# An antibody against an acidic face of an archease domain

How can a binder cover a surface where carboxylates lie beside exposed tyrosines? A carboxylate stripped of water needs a polar partner, while an aromatic ring favors close nonpolar company. An antibody Fv faced both demands on the helices and strands of an archease domain-containing protein from unclassified candidate division Zixibacteria. Every structure and outcome here came from computation, and nothing was measured in a laboratory.

Target: MKRAEFRFEIVEDLASADFIFDAYGRTLEDLFKACATACFTAITEIERVEPSKEYNLMVDGEDQNELLYNYIAELIYLKDTEKSFFSYFEIHIAEDKKSLTSIVKGEPISYDKHVIKTDVKAVTHHRLNITERDGEFVTRMVLDL

Starting Fv: VH: EVQLVESGGGLVQPGGSLRLSCAASGLTYRNYDLRWVRQAPGKGLEWVSLIIPSGDTNYADSVKGRFIISRHNSKNILYLQMNSLRAEDTAVYFCARFRPYKGIDVWGQGTAVTVSA VL: DIQLTQSPSFLSASVGDRVTITCRASQGIHDKLAWYQQKPGRAPKLLIYAAFFSSSGVPSRFSGSGSGTVFTLTISSLQPEDFATYYCQQNLGFEVTFGQGTKLEIK

Predicted structure:
Amino acid sequence: MKRAEFRFEIVEDLASADFIFDAYGRTLEDLFKACATACFTAITEIERVEPSKEYNLMVDGEDQNELLYNYIAELIYLKDTEKSFFSYFEIHIAEDKKSLTSIVKGEPISYDKHVIKTDVKAVTHHRLNITERDGEFVTRMVLDL
Amino acid sequence: EVQLVESGGGLVQPGGSLRLSCAASGLTYRNYDLRWVRQAPGKGLEWVSLIIPSGDTNYADSVKGRFIISRHNSKNILYLQMNSLRAEDTAVYFCARFRPYKGIDVWGQGTAVTVSA
Amino acid sequence: DIQLTQSPSFLSASVGDRVTITCRASQGIHDKLAWYQQKPGRAPKLLIYAAFFSSSGVPSRFSGSGSGTVFTLTISSLQPEDFATYYCQQNLGFEVTFGQGTKLEIK
Repeated sequence: MKRAEFRFEIVEDLASADFIFDAYGRTLEDLFKACATACFTAITEIERVEPSKEYNLMVDGEDQNELLYNYIAELIYLKDTEKSFFSYFEIHIAEDKKSLTSIVKGEPISYDKHVIKTDVKAVTHHRLNITERDGEFVTRMVLDL
Repeated sequence: EVQLVESGGGLVQPGGSLRLSCAASGLTYRNYDLRWVRQAPGKGLEWVSLIIPSGDTNYADSVKGRFIISRHNSKNILYLQMNSLRAEDTAVYFCARFRPYKGIDVWGQGTAVTVSA
Repeated sequence: DIQLTQSPSFLSASVGDRVTITCRASQGIHDKLAWYQQKPGRAPKLLIYAAFFSSSGVPSRFSGSGSGTVFTLTISSLQPEDFATYYCQQNLGFEVTFGQGTKLEIK
């Protein structure tokens, strides 16, 4: 099985109630996947979430930073409207970096199965700046709890 | 290009009924959070109703129990059924597409509703 | 339910002026605030979303800032076409609310 080409690292800030992480991906799509995965790792034990129901998203923005913000915001909205957790994220970003499509998979929340860690209420644009470092895409993301 | 076009506005007496329609081009209604927003003459904007992709609906307190939002997915038409109309329902009614990260990014041109005796 | 209060409700200014309009939320809404421009007889037009991002085609003289409970829309150098009514709107919850509006007129 191919190894995941993305990772994230939680940033501990004792002065803040926010959830902060640094995300890394070998491609822009992998970076977006890292951010989505980090978001749902904050919310639940993502390994307990079966990717049994599929959702299709279309998201737009004027650049890659705006596009990432909008994607994560759409996922948080979908979590609340579908009362579901997600564990699978497939992303395809257009060449101009102004739109994406995504396949998202997860399942309805079940208190017998899932662990509820915290509620992520919003993504912020604070400190959001995608850069390239050592051959990979990197950003910090701040989620409001 | 996404366009929303409202129709069905007009003059109606208090207690009457009216159905507004909103036709779309360039989008598929079942995939989006869709809304009605109104604006009374000389006043600000007031949201009225929403329907989300799951089919769930919600309403402003001022219209709850009197207005019914619905959509016809194959015709790509959004509806607002307005019953038991009151003078304070007099407004221009806009249909709108809501995006969680933007708010309302597409507005129709509006259709005028006047409720008077 | 989240209340939005704009200040000022009415503003008179000259072409070339710098203008700031404030929106205050009754509770924290993070960055979930949009700004709209509406000209008489027209539908509103989205200017700024997420307190900060400019909508497509919006001139660079428009900028937004703020988070939490206090937000501003700034027009750095007014143009004749900028005279309109401006509304803020929160979208933290499903039931969005609008500010009462700020009418910007020629001095």

Numbering runs sequentially along each chain. Binder residues are marked heavy or light, and all others belong to the target. Each variant was made from, and compared with, the incumbent, the best design up to that point.

## The central helix and its neighboring strands

The first variant combined R to F at heavy position 99, in CDR-H3, with Y to V at light framework position 49. It was predicted to bind far worse. Heavy R99 had hydrogen-bonded to the M58 backbone, and light Y49 to E66 and N70. Neither replacement side chain can form such bonds, but the complex could not be modelled reliably, and neither mutation could be singled out.

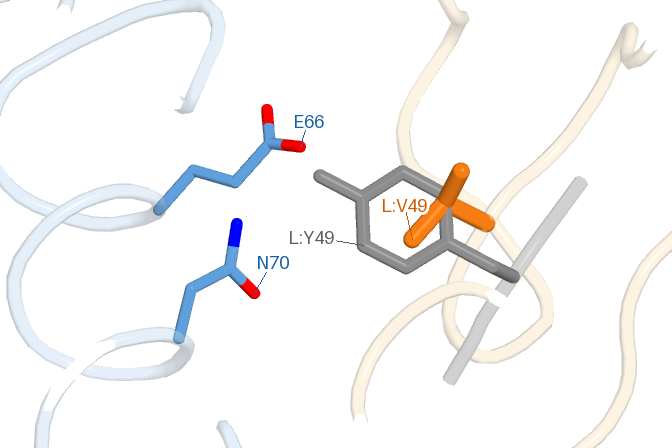
Light Y to V at position 49 is shown near E66 and N70, with the old side chain gray, the new one orange and target residues blue. Only one of the repeated predictions is pictured each time, with dashes for its possible hydrogen bonds; some don't hold up in repeat predictions, and the text doesn't count them.

Computed binding went down with D to N at light position 31 (CDR-L1) and F to L at light position 52 (CDR-L2). The asparagine kept a hydrogen bond to Y69 and added one to the V123 backbone, but lacked the aspartate's packing against Y69 and H125. The leucine still touched H125. Lost charge or lost aromatic surface may have been responsible.

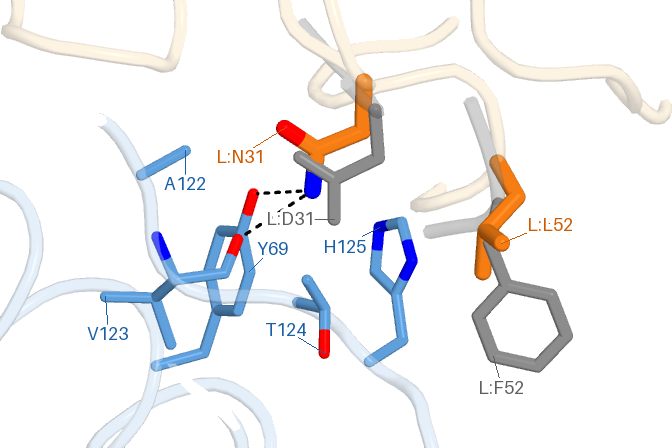
Light D to N at position 31 and F to L at position 52 appear with Y69, V123 and H125.

Next came F to L at heavy position 98, Y to N at heavy position 101 and F to L at light position 52, a set the calculation disfavored. Heavy Y101 had rested against V59 and N70 while hydrogen-bonding to D60. The shorter asparagine lay against Y69 and A73 instead, plausibly unable to reach D60. Heavy position 98 lost a marginal contact with Y77, and light L52 stayed against H125.

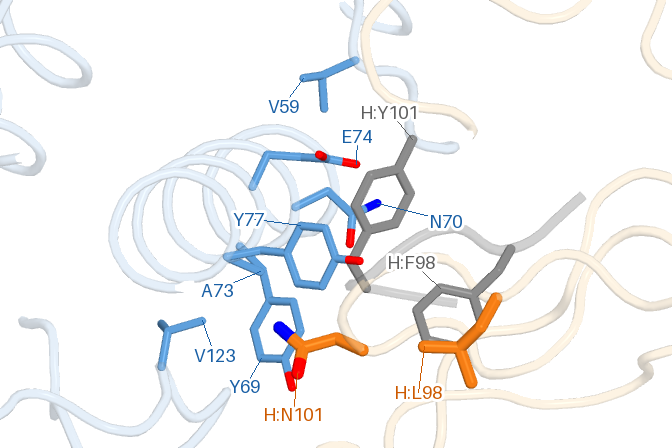
Heavy F to L at position 98 and Y to N at position 101 are drawn with V59, Y69, N70, A73 and Y77.

With Y to W at light position 49 alone, the modelled interface deteriorated. Tryptophan lay against E66 and Y69 but made neither of tyrosine's hydrogen bonds to E66 and N70. A new salt bridge between heavy R99 and E74 did not compensate. The hydroxyl therefore seemed more valuable here than a larger ring.

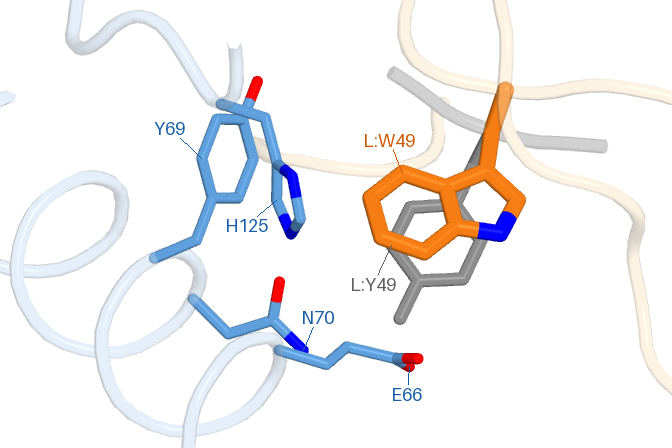
Light Y to W at position 49 is shown beside E66, Y69 and N70.

## The surface around E74, Y77 and T81

Pairing I to T at heavy position 52 (CDR-H2) with F to M at light position 94 (CDR-L3) left computed binding essentially unchanged. Threonine gave up the isoleucine's contact with T81, while heavy S54 gained a hydrogen bond to E82. Methionine covered Y77 and T81 as phenylalanine had, suggesting that this patch accepted nonaromatic hydrophobic bulk. The starting design remained the incumbent.

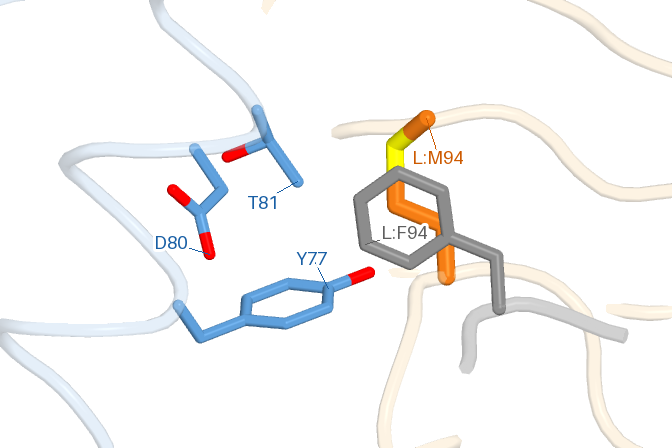
Light F to M at position 94 appears with Y77 and T81.

F to P at heavy position 98 and P to S at heavy position 100 were together predicted to improve binding greatly. Heavy P100 had simply leaned against E74 and Y77. Serine kept the Y77 contact and hydrogen-bonded to E74, giving that carboxylate a polar partner. Heavy P98 made no lasting target contact, though moving a proline may have reshaped CDR-H3, so the credit could not be divided. Heavy D33 also settled against Y77, while heavy D105 came near the like-charged D60. This variant became the incumbent.

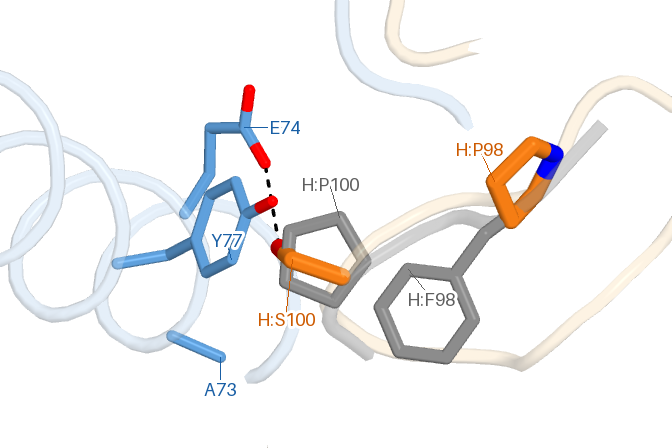
Heavy F to P at position 98 and P to S at position 100 are shown near E74 and Y77.

The calculation strongly disfavored Y to F at heavy position 101 combined with Y to F's reverse, F to Y, at light position 94. Without its hydroxyl, heavy F101 lost the hydrogen bonds to the D60 side chain and backbone and lay along the helix from Y69 to Y77. Light Y94 kept the T81 contact and bonded to the D80 backbone. The whole Fv shifted, and heavy R99 let go of M58. New CDR-H2 contacts, including a salt bridge to K83, apparently did not repay those losses.

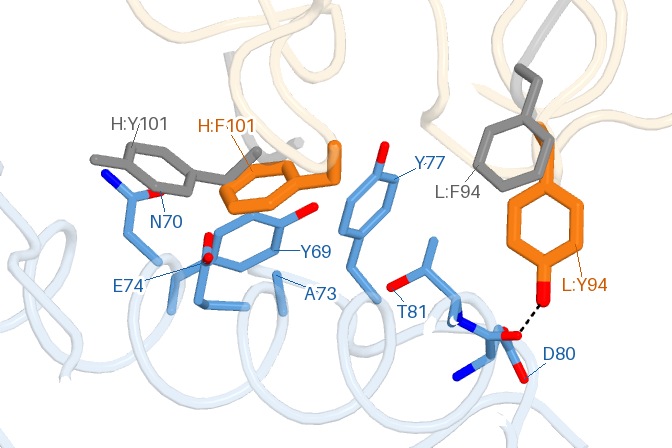
Heavy Y to F at position 101 and light F to Y at position 94 are drawn with Y69, N70, Y77, D80 and T81.

## CDR-L2 and CDR-H3 along the helix

A to P at light position 50 sent computed binding sharply down. The alanine had sat against Y69, and the proline variant yielded no trustworthy binding geometry. Proline removes a backbone NH and restricts the chain, so it may have distorted CDR-L2.

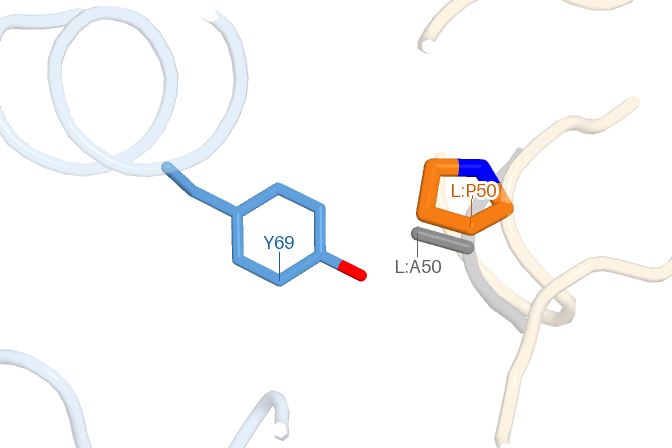
Light A to P at position 50 is shown next to Y69.

A variant carrying S to A at heavy position 100 and S to E at light position 56 was predicted to bind much worse. Alanine touched E74 and Y77 but could not hydrogen-bond to E74. Light S56, in CDR-L2, had bonded to E62, whereas glutamate found no steady partner and may have been repelled. Heavy Y101 also lost its bond to the D60 side chain.

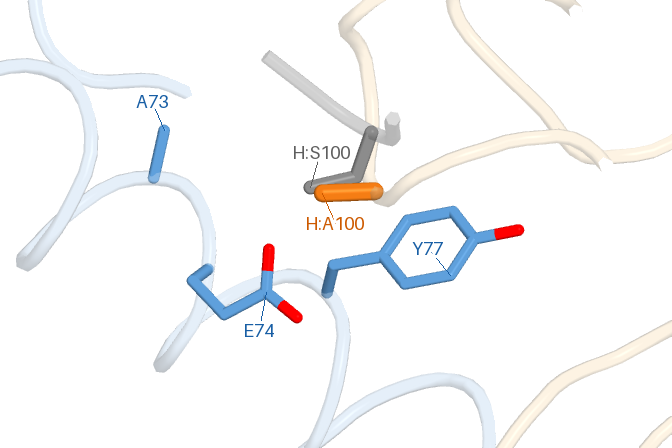
Heavy S to A at position 100 appears with E74 and Y77.

When S to A at heavy position 100 was joined by Y to F at heavy position 101, the modelled interface deteriorated severely. No dependable placement emerged, so new contacts could not be read. The pair deleted just two hydroxyls, the partners of E74 and D60, which suggested that at least one was critical.

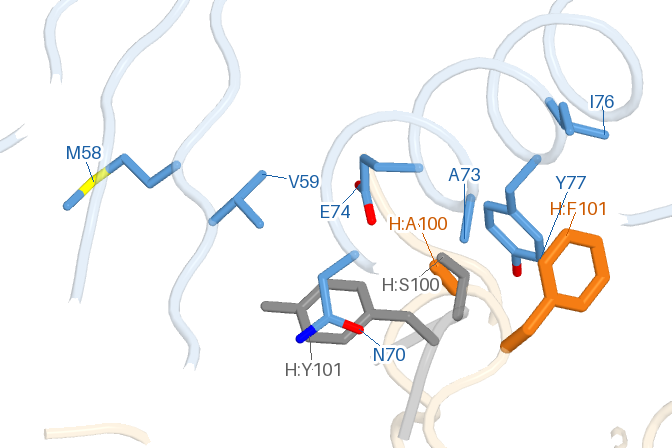
Heavy S to A at position 100 and Y to F at position 101 are shown among V59, N70, E74 and Y77.

## The rim, from H125 to N56 and E82

D to E at light position 31 was favored by the calculation. In the incumbent, the aspartate had only hydrogen-bonded to Y69. Glutamate kept that bond, added bonds to the side chain and backbone of H125, and nestled against T124 and H125. One extra methylene apparently let the same charge reach more partners. This variant became the incumbent.

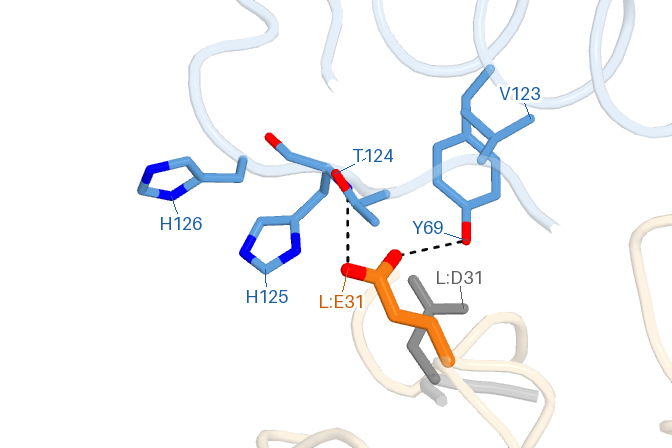
Light D to E at position 31 is drawn with Y69, T124 and H125.

Three light mutations, F to I at position 52, L to D at position 92 and F to N at position 94, were predicted to impair binding severely. Isoleucine still touched H125, and neither residue at light position 92 engaged the target steadily. Asparagine abandoned the contacts with Y77 and T81, and heavy D33 lost its packing against Y77. Uncovering that patch was a plausible cause, though not an isolated one.

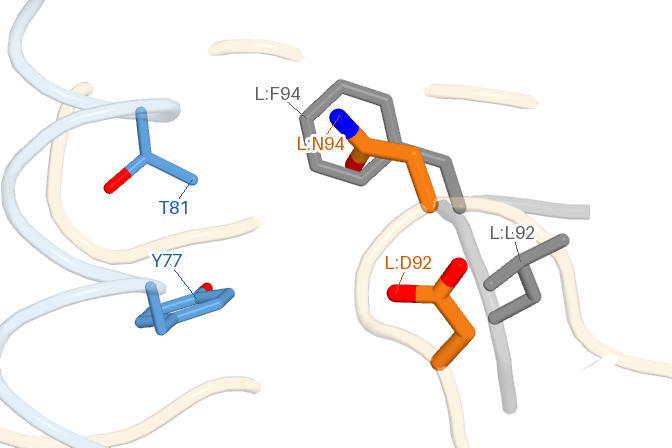
Light L to D at position 92 and F to N at position 94 appear near Y77 and T81.

L to M at heavy position 34, in CDR-H1, made no appreciable difference to computed binding. Neither side chain had a persistent target contact, and the incumbent stayed.

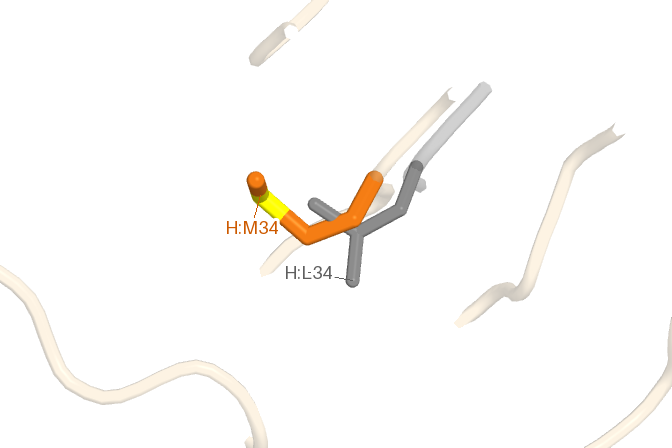
Heavy L to M at position 34 is shown with no target residue close enough to draw.

The modelled interface improved with P to R at heavy position 53, S to N at heavy position 54 and N to Y at light position 91. None of the old residues had held a steady target contact. Now heavy R53 hydrogen-bonded to the N56 backbone and heavy N54 to E82, so longer donors in CDR-H2 seemed to extend the interface. Light Y91 stayed clear of the target, and the contacts did not reveal its role. All three mutations were retained.

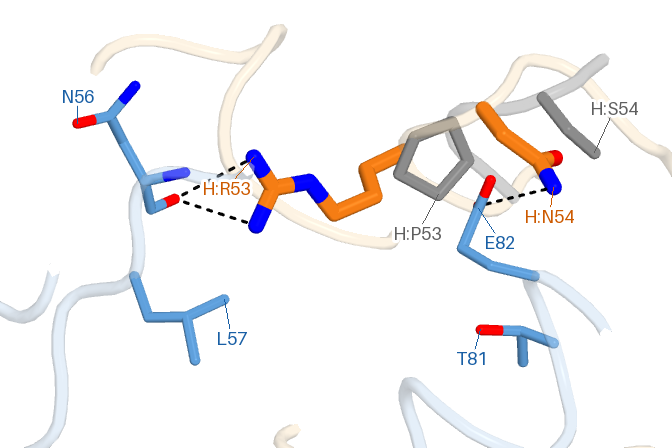
Heavy P to R at position 53 and S to N at position 54 are shown with N56 and E82.

## The assembled interface

That variant was the best overall, confidently modelled and predicted to bind far better than the start. It carried heavy R53, N54, P98 and S100, with light E31 and Y91.

Final Fv: VH: EVQLVESGGGLVQPGGSLRLSCAASGLTYRNYDLRWVRQAPGKGLEWVSLIIRNGDTNYADSVKGRFIISRHNSKNILYLQMNSLRAEDTAVYFCARPRSYKGIDVWGQGTAVTVSA VL: DIQLTQSPSFLSASVGDRVTITCRASQGIHEKLAWYQQKPGRAPKLLIYAAFFSSSGVPSRFSGSGSGTVFTLTISSLQPEDFATYYCQQYLGFEVTFGQGTKLEIK

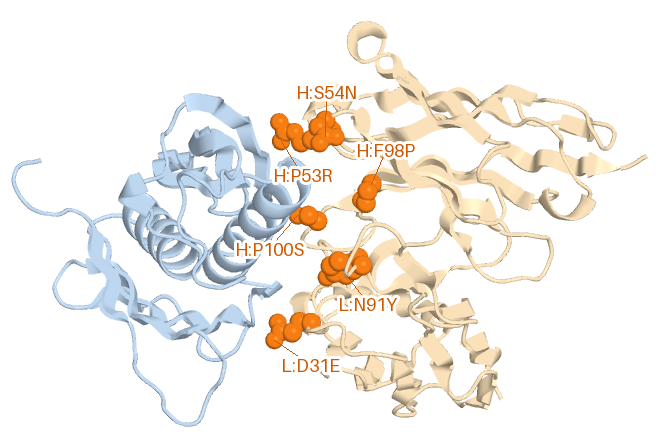
The final complex has the target in pale blue, the binder in pale orange and side chains that differ from the start as orange spheres.

The predictions favored polar partners for this target's carboxylates: hydroxyls at heavy S100 for E74, heavy Y101 for D60, and light Y49 for E66 and N70. Heavy R99 and K102 formed salt bridges with D60, although their individual worth was not isolated. At the rim, the calculation preferred glutamate at light position 31 to span Y69 and H125, and a combination including donors at heavy positions 53 and 54.

Nonpolar contact appeared to suit the exposed rings, with alanine at light position 50 against Y69, and phenylalanine or methionine at light position 94 over Y77 and T81. The predictions argued against removing the three hydroxyls or placing proline at light position 50. More tentatively, they discouraged polar groups at light position 94, loss of the ring at light position 52, and an acid near E62.